Engineer: The target is 5-hydroxyisourate hydrolase from the Acinetobacter calcoaceticus/baumannii complex: MQLETFNQLASSQARLVLQACVHIPTWVSELIQKRPSSLKSGDSIMAGISTHILSASLGEPATQVLVKLFEETSHGYILIDEQFTDADGRIQAFNVDSFIRGHYQLVFEVADYFQALNTNSFYPRVCIDFKVNDIHQHYHVPLLISPFSYSTYRGS

The starting nanobody, numbered sequentially like the target, is: QVQLVESGGGLVQAGGSLKVSCAASGRTVSDFAMAWFRQAPGKEREFVSGIYWDGSTRYADSVKGRFTISRDNTKNTVSLQMDSLKPEDTAVYYCAALENPYKYIRRPEYYDYWGQGTQVTVSS

Analyst: All structures and binding outcomes here are computed predictions, not laboratory measurements.

Engineer: What does the first step, Y52I+T57I in the binder's CDR2, do?

Analyst: It is expected to hurt. Y52 lies against the target's I78 and I80 and hydrogen-bonds to its L79 backbone, while T57 only grazes target D97. The variant has no reliable pose. Isoleucine lacks tyrosine's ring and hydroxyl, which may matter, but either swap could be responsible.

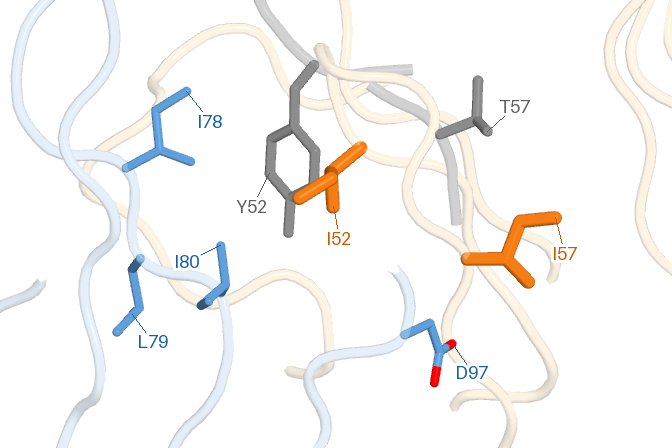
Y52I+T57I near target I78, L79, I80 and D97, with old side chains gray, new ones orange and target residues blue. Throughout, dashed lines are the polar contacts of just the one model drawn; the text counts only contacts that most of the models share.

Engineer: Back on the starting design, what about Y59L+Y104L+Y110H?

Analyst: That is expected to help greatly, and becomes the incumbent. In CDR3, L104 keeps the tyrosine's packing on target L79, D81 and E82, but gives up I80 and a hydrogen bond to D81. Positions 59 and 110 go from marginal contacts to nothing steady. Binder Y52 loses its hydrogen bond and R107 its salt bridge to target E82, so the contacts don't explain the gain.

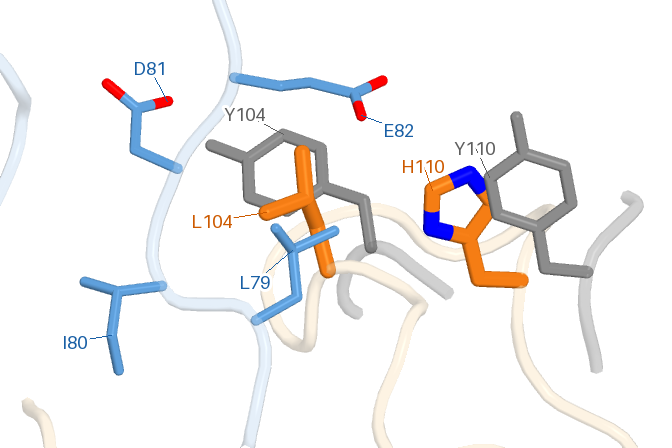
Y104L+Y110H near target L79, I80, D81 and E82.

Engineer: And Y52H+R58H+Y102V on top of that?

Analyst: It is expected to hurt badly, with no dependable pose. Besides altering Y52, it removes R58's salt bridges to target E71 and D97, and the Y102 ring that rests on target F70 and Y77. The blame can't be divided.

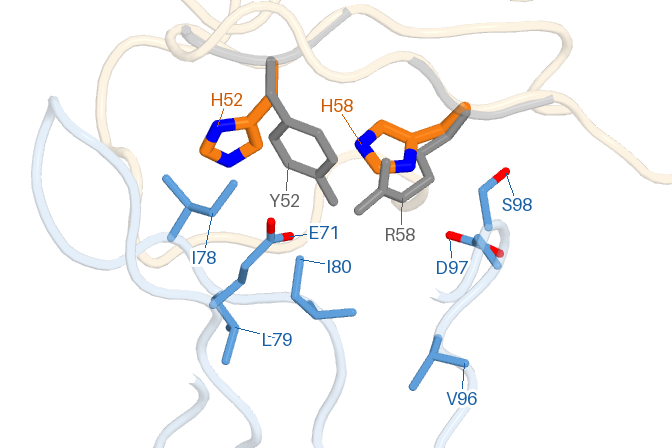
R58H+Y52H, overlaid on the earlier pose, near target E71, I78, I80 and D97.

Engineer: How does Y52M+D54N+Y102K fare?

Analyst: Expect it to hurt severely. D54 touches target T73 and sits near the like-charged E71, so neutralizing it is chemically reasonable. But two packing rings give way to flexible chains, which may be why no convincing pose emerges.

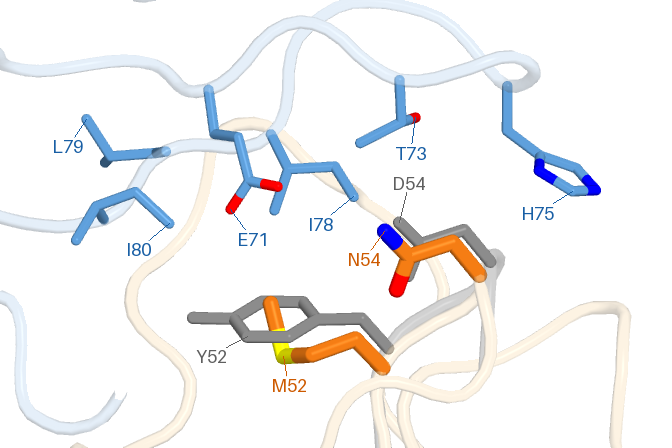
D54N+Y52M near target E71, T73, I78 and I80.

Engineer: What about Y102K+L104V, both in CDR3?

Analyst: The pair is expected to hurt a lot, and the pose becomes uncertain. Lysine offers no ring to the target's F70 and Y77, and valine has less reach than leucine toward its L79, D81 and E82. Either could matter.

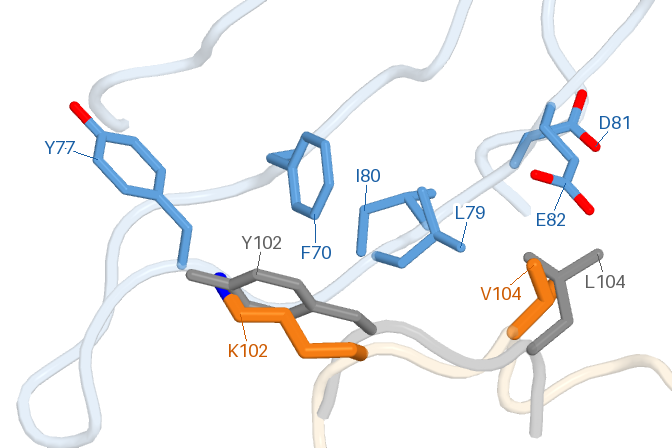
L104V+Y102K near target F70, Y77, L79 and E82.

Engineer: Next is Y52V+P101L.

Analyst: This is expected to hurt heavily, leaving no trustworthy pose. P101 rests on target I78 and forms a backbone-to-backbone hydrogen bond with L79. Since Y52 also covers that isoleucine, both swaps alter the same hydrophobic patch.

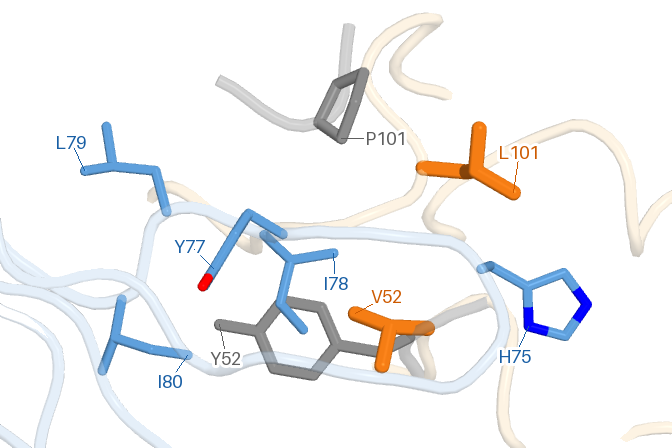
Y52V+P101L, overlaid on the earlier pose, near target I78, L79 and I80.

Engineer: What happens with L104Y alone?

Analyst: Restoring tyrosine is expected to hurt greatly. It regains target I80 and the D81 hydrogen bond. Binder Y52's hydrogen bond returns, as do salt bridges from K64 and R107, while P101 stops packing on target I78. Perhaps the larger ring unseats the loop. This lone swap shows leucine is favored here, despite tyrosine's extra contacts.

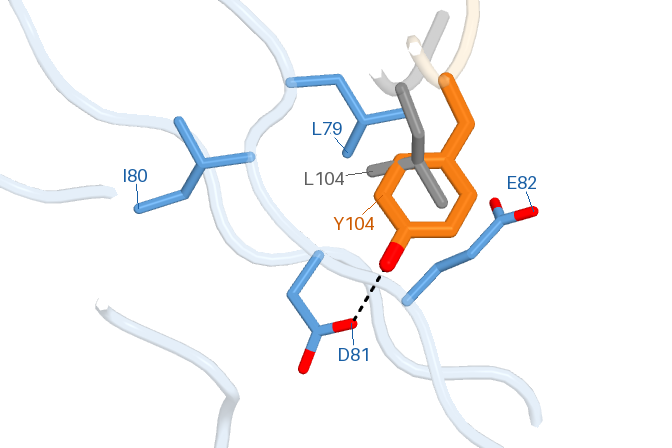
L104Y near target L79, I80, D81 and E82.

Engineer: And R106Y, further along CDR3?

Analyst: It is expected to help, and becomes the incumbent. Arginine's salt bridge to target D97 gives way to a tyrosine hydrogen bond with D81. Binder R58 gains a hydrogen bond to the target's I80 backbone, and L59's backbone gains one to D97, suggesting that CDR2 settles in better.

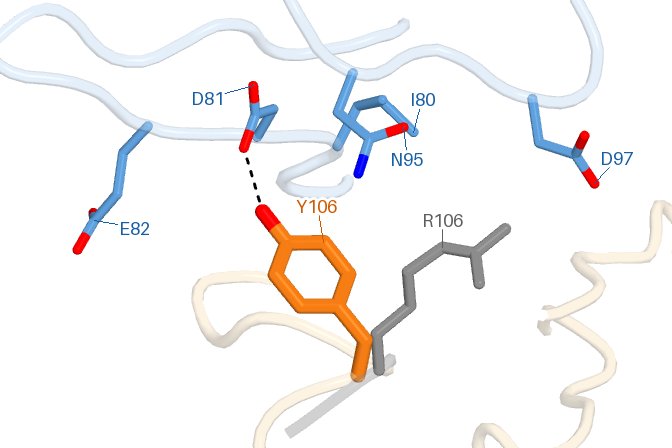
R106Y near target D81, N95 and D97.

Engineer: Then R58Q+L59K+P101S?

Analyst: Together they are expected to help, so all three carry forward. Q58 hydrogen-bonds to the backbone of target N95 and D97, replacing arginine's broader contacts, while K59 only brushes D97. S101 keeps proline's contacts and adds a hydrogen bond to the target's Y77 backbone. Binder T57 also gains hydrogen bonds to target S98. Small polar groups may suit these backbone sites, though no swap is isolated.

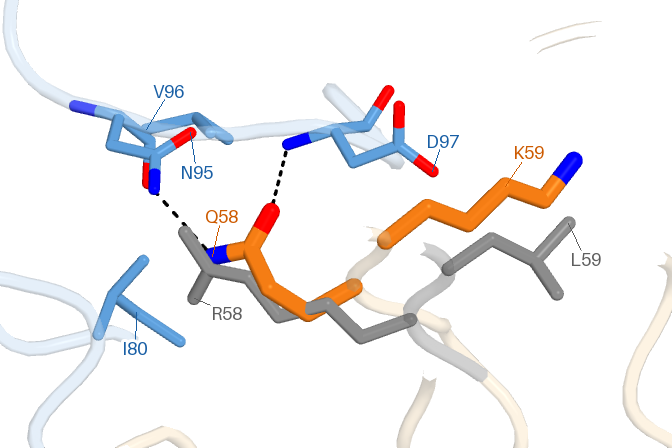
R58Q+L59K near target I80, N95 and D97.

Engineer: Where does Y52E+W53Y land?

Analyst: It is expected to hurt sharply, with no credible pose. Glutamate would put charge beside the target's hydrophobic I78 and I80, and tyrosine offers less surface than W53 spreads over target H75 and I78. Both are plausible causes.

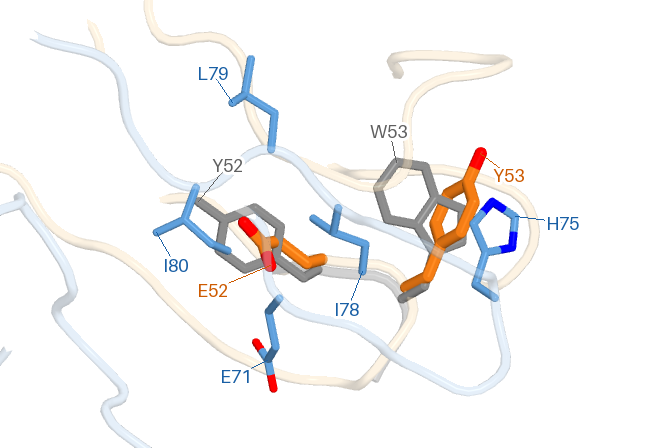
Y52E+W53Y, overlaid on the earlier pose, near target H75, I78 and I80.

Engineer: What about S56N+Q58H?

Analyst: This step is expected to help, giving a new incumbent. S56 hardly reaches the target, whereas N56 hydrogen-bonds to its S98 backbone and touches I100. H58 trades glutamine's backbone bonds for packing on target N95 and D97 and a hydrogen bond to N95. Binder K59 gains a backbone bond to D97 as T57 loses one to S98. Histidine evidently fits at 58, so the earlier trouble with R58H may have come from its companions.

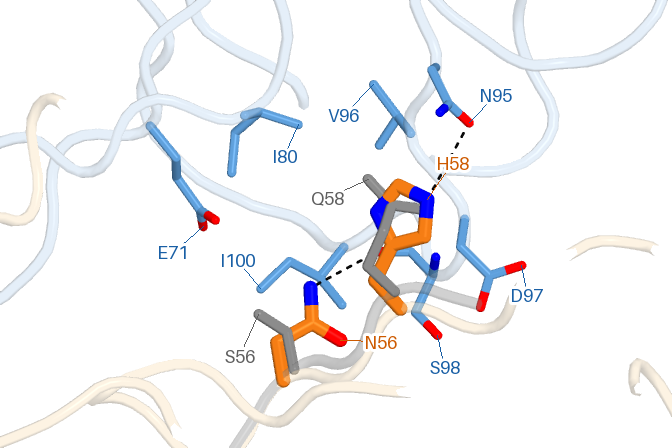
Q58H+S56N near target N95, D97, S98 and I100.

Engineer: How about Y52W+S101N+Y106L?

Analyst: Expect that to hurt greatly; no reliable pose remains. Positions 52 and 101 both grow beside target I78, possibly crowding it, and leucine cannot make Y106's hydrogen bond to target D81.

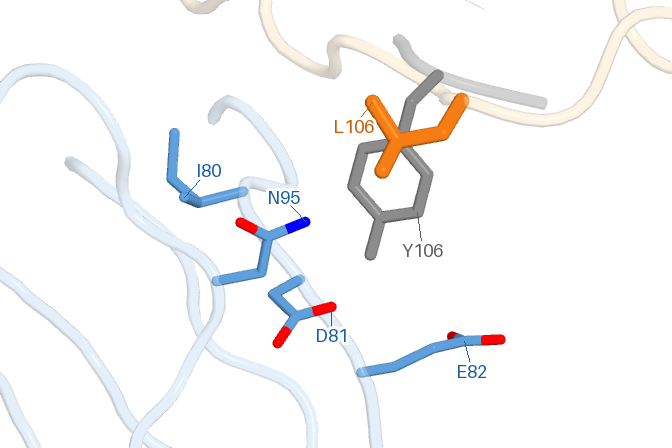
Y106L, overlaid on the earlier pose, near target I80, D81 and E82.

Engineer: And S101L+Y102W+L104P?

Analyst: The trio is expected to hurt badly, again without a dependable pose. Leucine lacks the hydroxyl serine offers target Y77, tryptophan enlarges the ring against F70, and proline restricts the binder's backbone near target L79. Any of these could disturb CDR3.

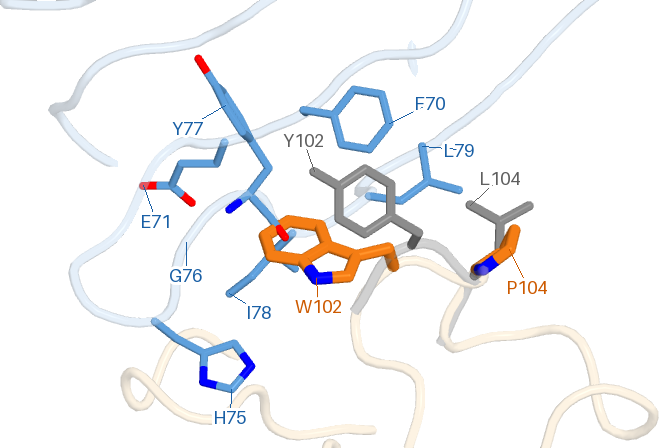
Y102W+L104P, overlaid on the earlier pose, near target F70, Y77 and L79.

Engineer: What does K59R+S101A do?

Analyst: It is expected to make little difference, so the incumbent stays. R59 adds packing and a salt bridge with target D97. A101 loses the hydrogen bond to target Y77 but holds on to I78 and L79. The effects may cancel, or both may be minor.

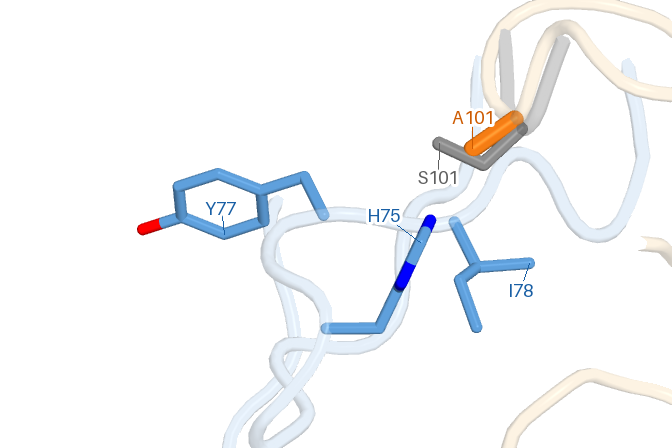
S101A near target H75, Y77 and I78.

Engineer: Next comes Y52N+N56I+S101G.

Analyst: That is expected to hurt severely, and no convincing pose appears. It removes the ring over target I78 and I80, along with the side chains able to hydrogen-bond to the target's S98 and Y77 backbones. Glycine may also loosen CDR3.

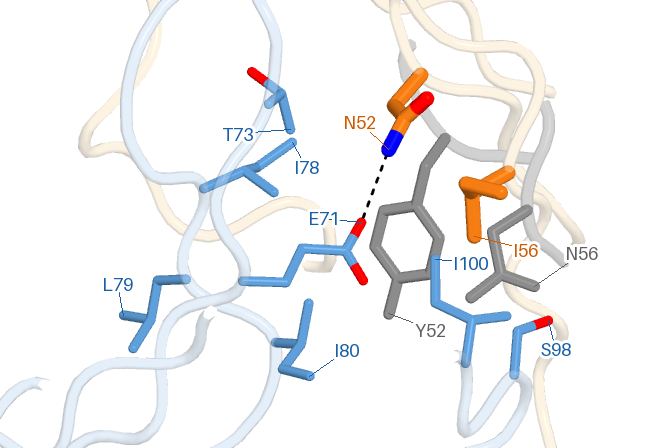
Y52N+N56I near target I78, I80, S98 and I100.

Engineer: And H58N+S101L+K103M?

Analyst: It is expected to hurt a great deal, though a pose survives. N58 keeps target D97 but loses N95, and L101 keeps I78 and L79 but loses the Y77 bond. Position 103 skims target L79 either way. Binder N56 gains packing on target S98, while K59 loses its backbone bond to D97. Weaker anchoring of both loops is a possible explanation.

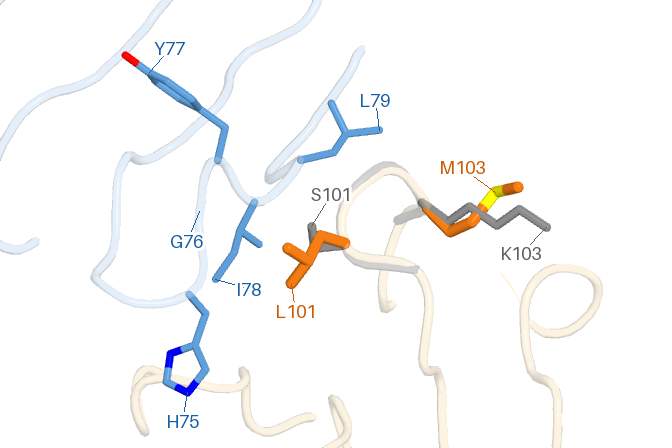
S101L+K103M near target Y77, I78 and L79.

Engineer: What about Y52F+S101G+K103N?

Analyst: These are expected to hurt heavily, leaving the pose unresolved. Phenylalanine keeps the ring that covers target I78 and I80, and K103 has little contact to lose. The missing hydroxyl at 52 or glycine's flexibility could matter, but the contacts don't settle it.

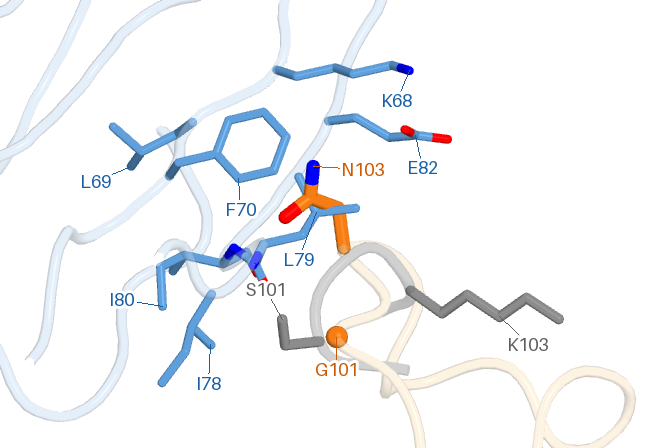
K103N+S101G, overlaid on the earlier pose, near target F70, I78 and L79.

Engineer: And W53R+K59F+L104M?

Analyst: That step is expected to hurt greatly, with no trustworthy pose. Arginine replaces the ring on target H75 and I78, phenylalanine puts a nonpolar group near acidic D97, and methionine changes the shape meeting L79. Their effects can't be separated.

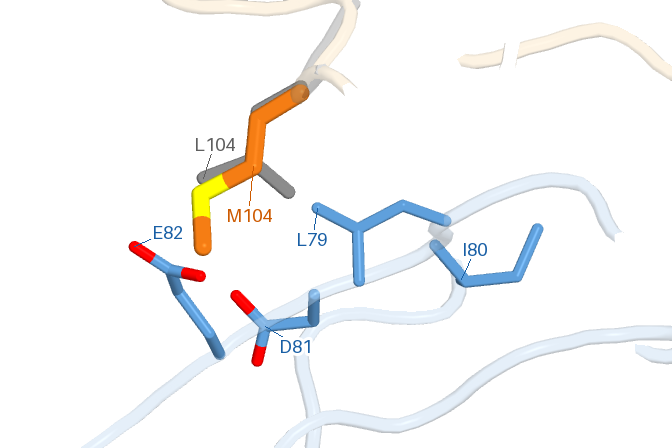
L104M, overlaid on the earlier pose, near target L79, D81 and E82.

Engineer: Which design comes out best overall?

Analyst: The incumbent, carrying S56N+R58H+Y59K+P101S+Y104L+R106Y+Y110H. It has a confident modelled interface and is predicted to bind far better than the start: QVQLVESGGGLVQAGGSLKVSCAASGRTVSDFAMAWFRQAPGKEREFVSGIYWDGNTHKADSVKGRFTISRDNTKNTVSLQMDSLKPEDTAVYYCAALENSYKLIYRPEHYDYWGQGTQVTVSS

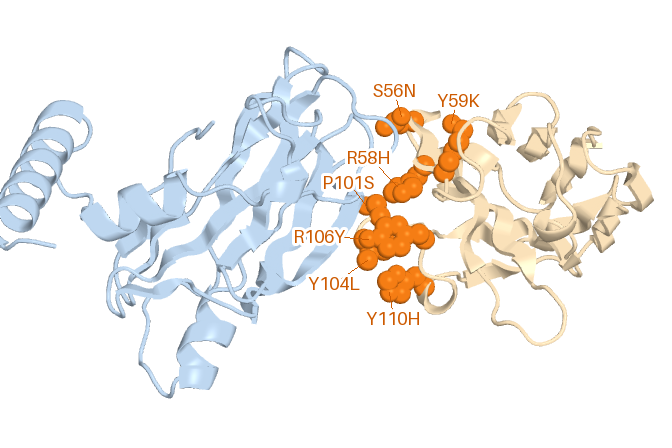
The final complex, with the target pale blue, the binder pale orange and changed side chains as orange spheres.

Engineer: So what does this target want from a binder?

Analyst: The predictions favor cover for the target's strand from Y77 to E82 and its neighbors. Binder Y52 and W53 supply aromatic rings over target I78, I80 and H75, and Y102 meets F70 and Y77. Every variant replacing one of those rings loses its pose, although none changes alone. Binder 101 seems best kept small, as serine or alanine, with its backbone paired to target L79. The clearest preferences are leucine over tyrosine at binder 104, and tyrosine over arginine at 106, facing target D81.

Along the target's loop at N95, D97 and S98, the predictions favor hydrogen bonding from binder N56, T57, H58 and the K59 backbone, with framework K64 forming a salt bridge to D97. They argue against disturbing Y52 and, less certainly, against leucine or glycine at 101. Extra salt bridges alone are no reason to expect tighter binding.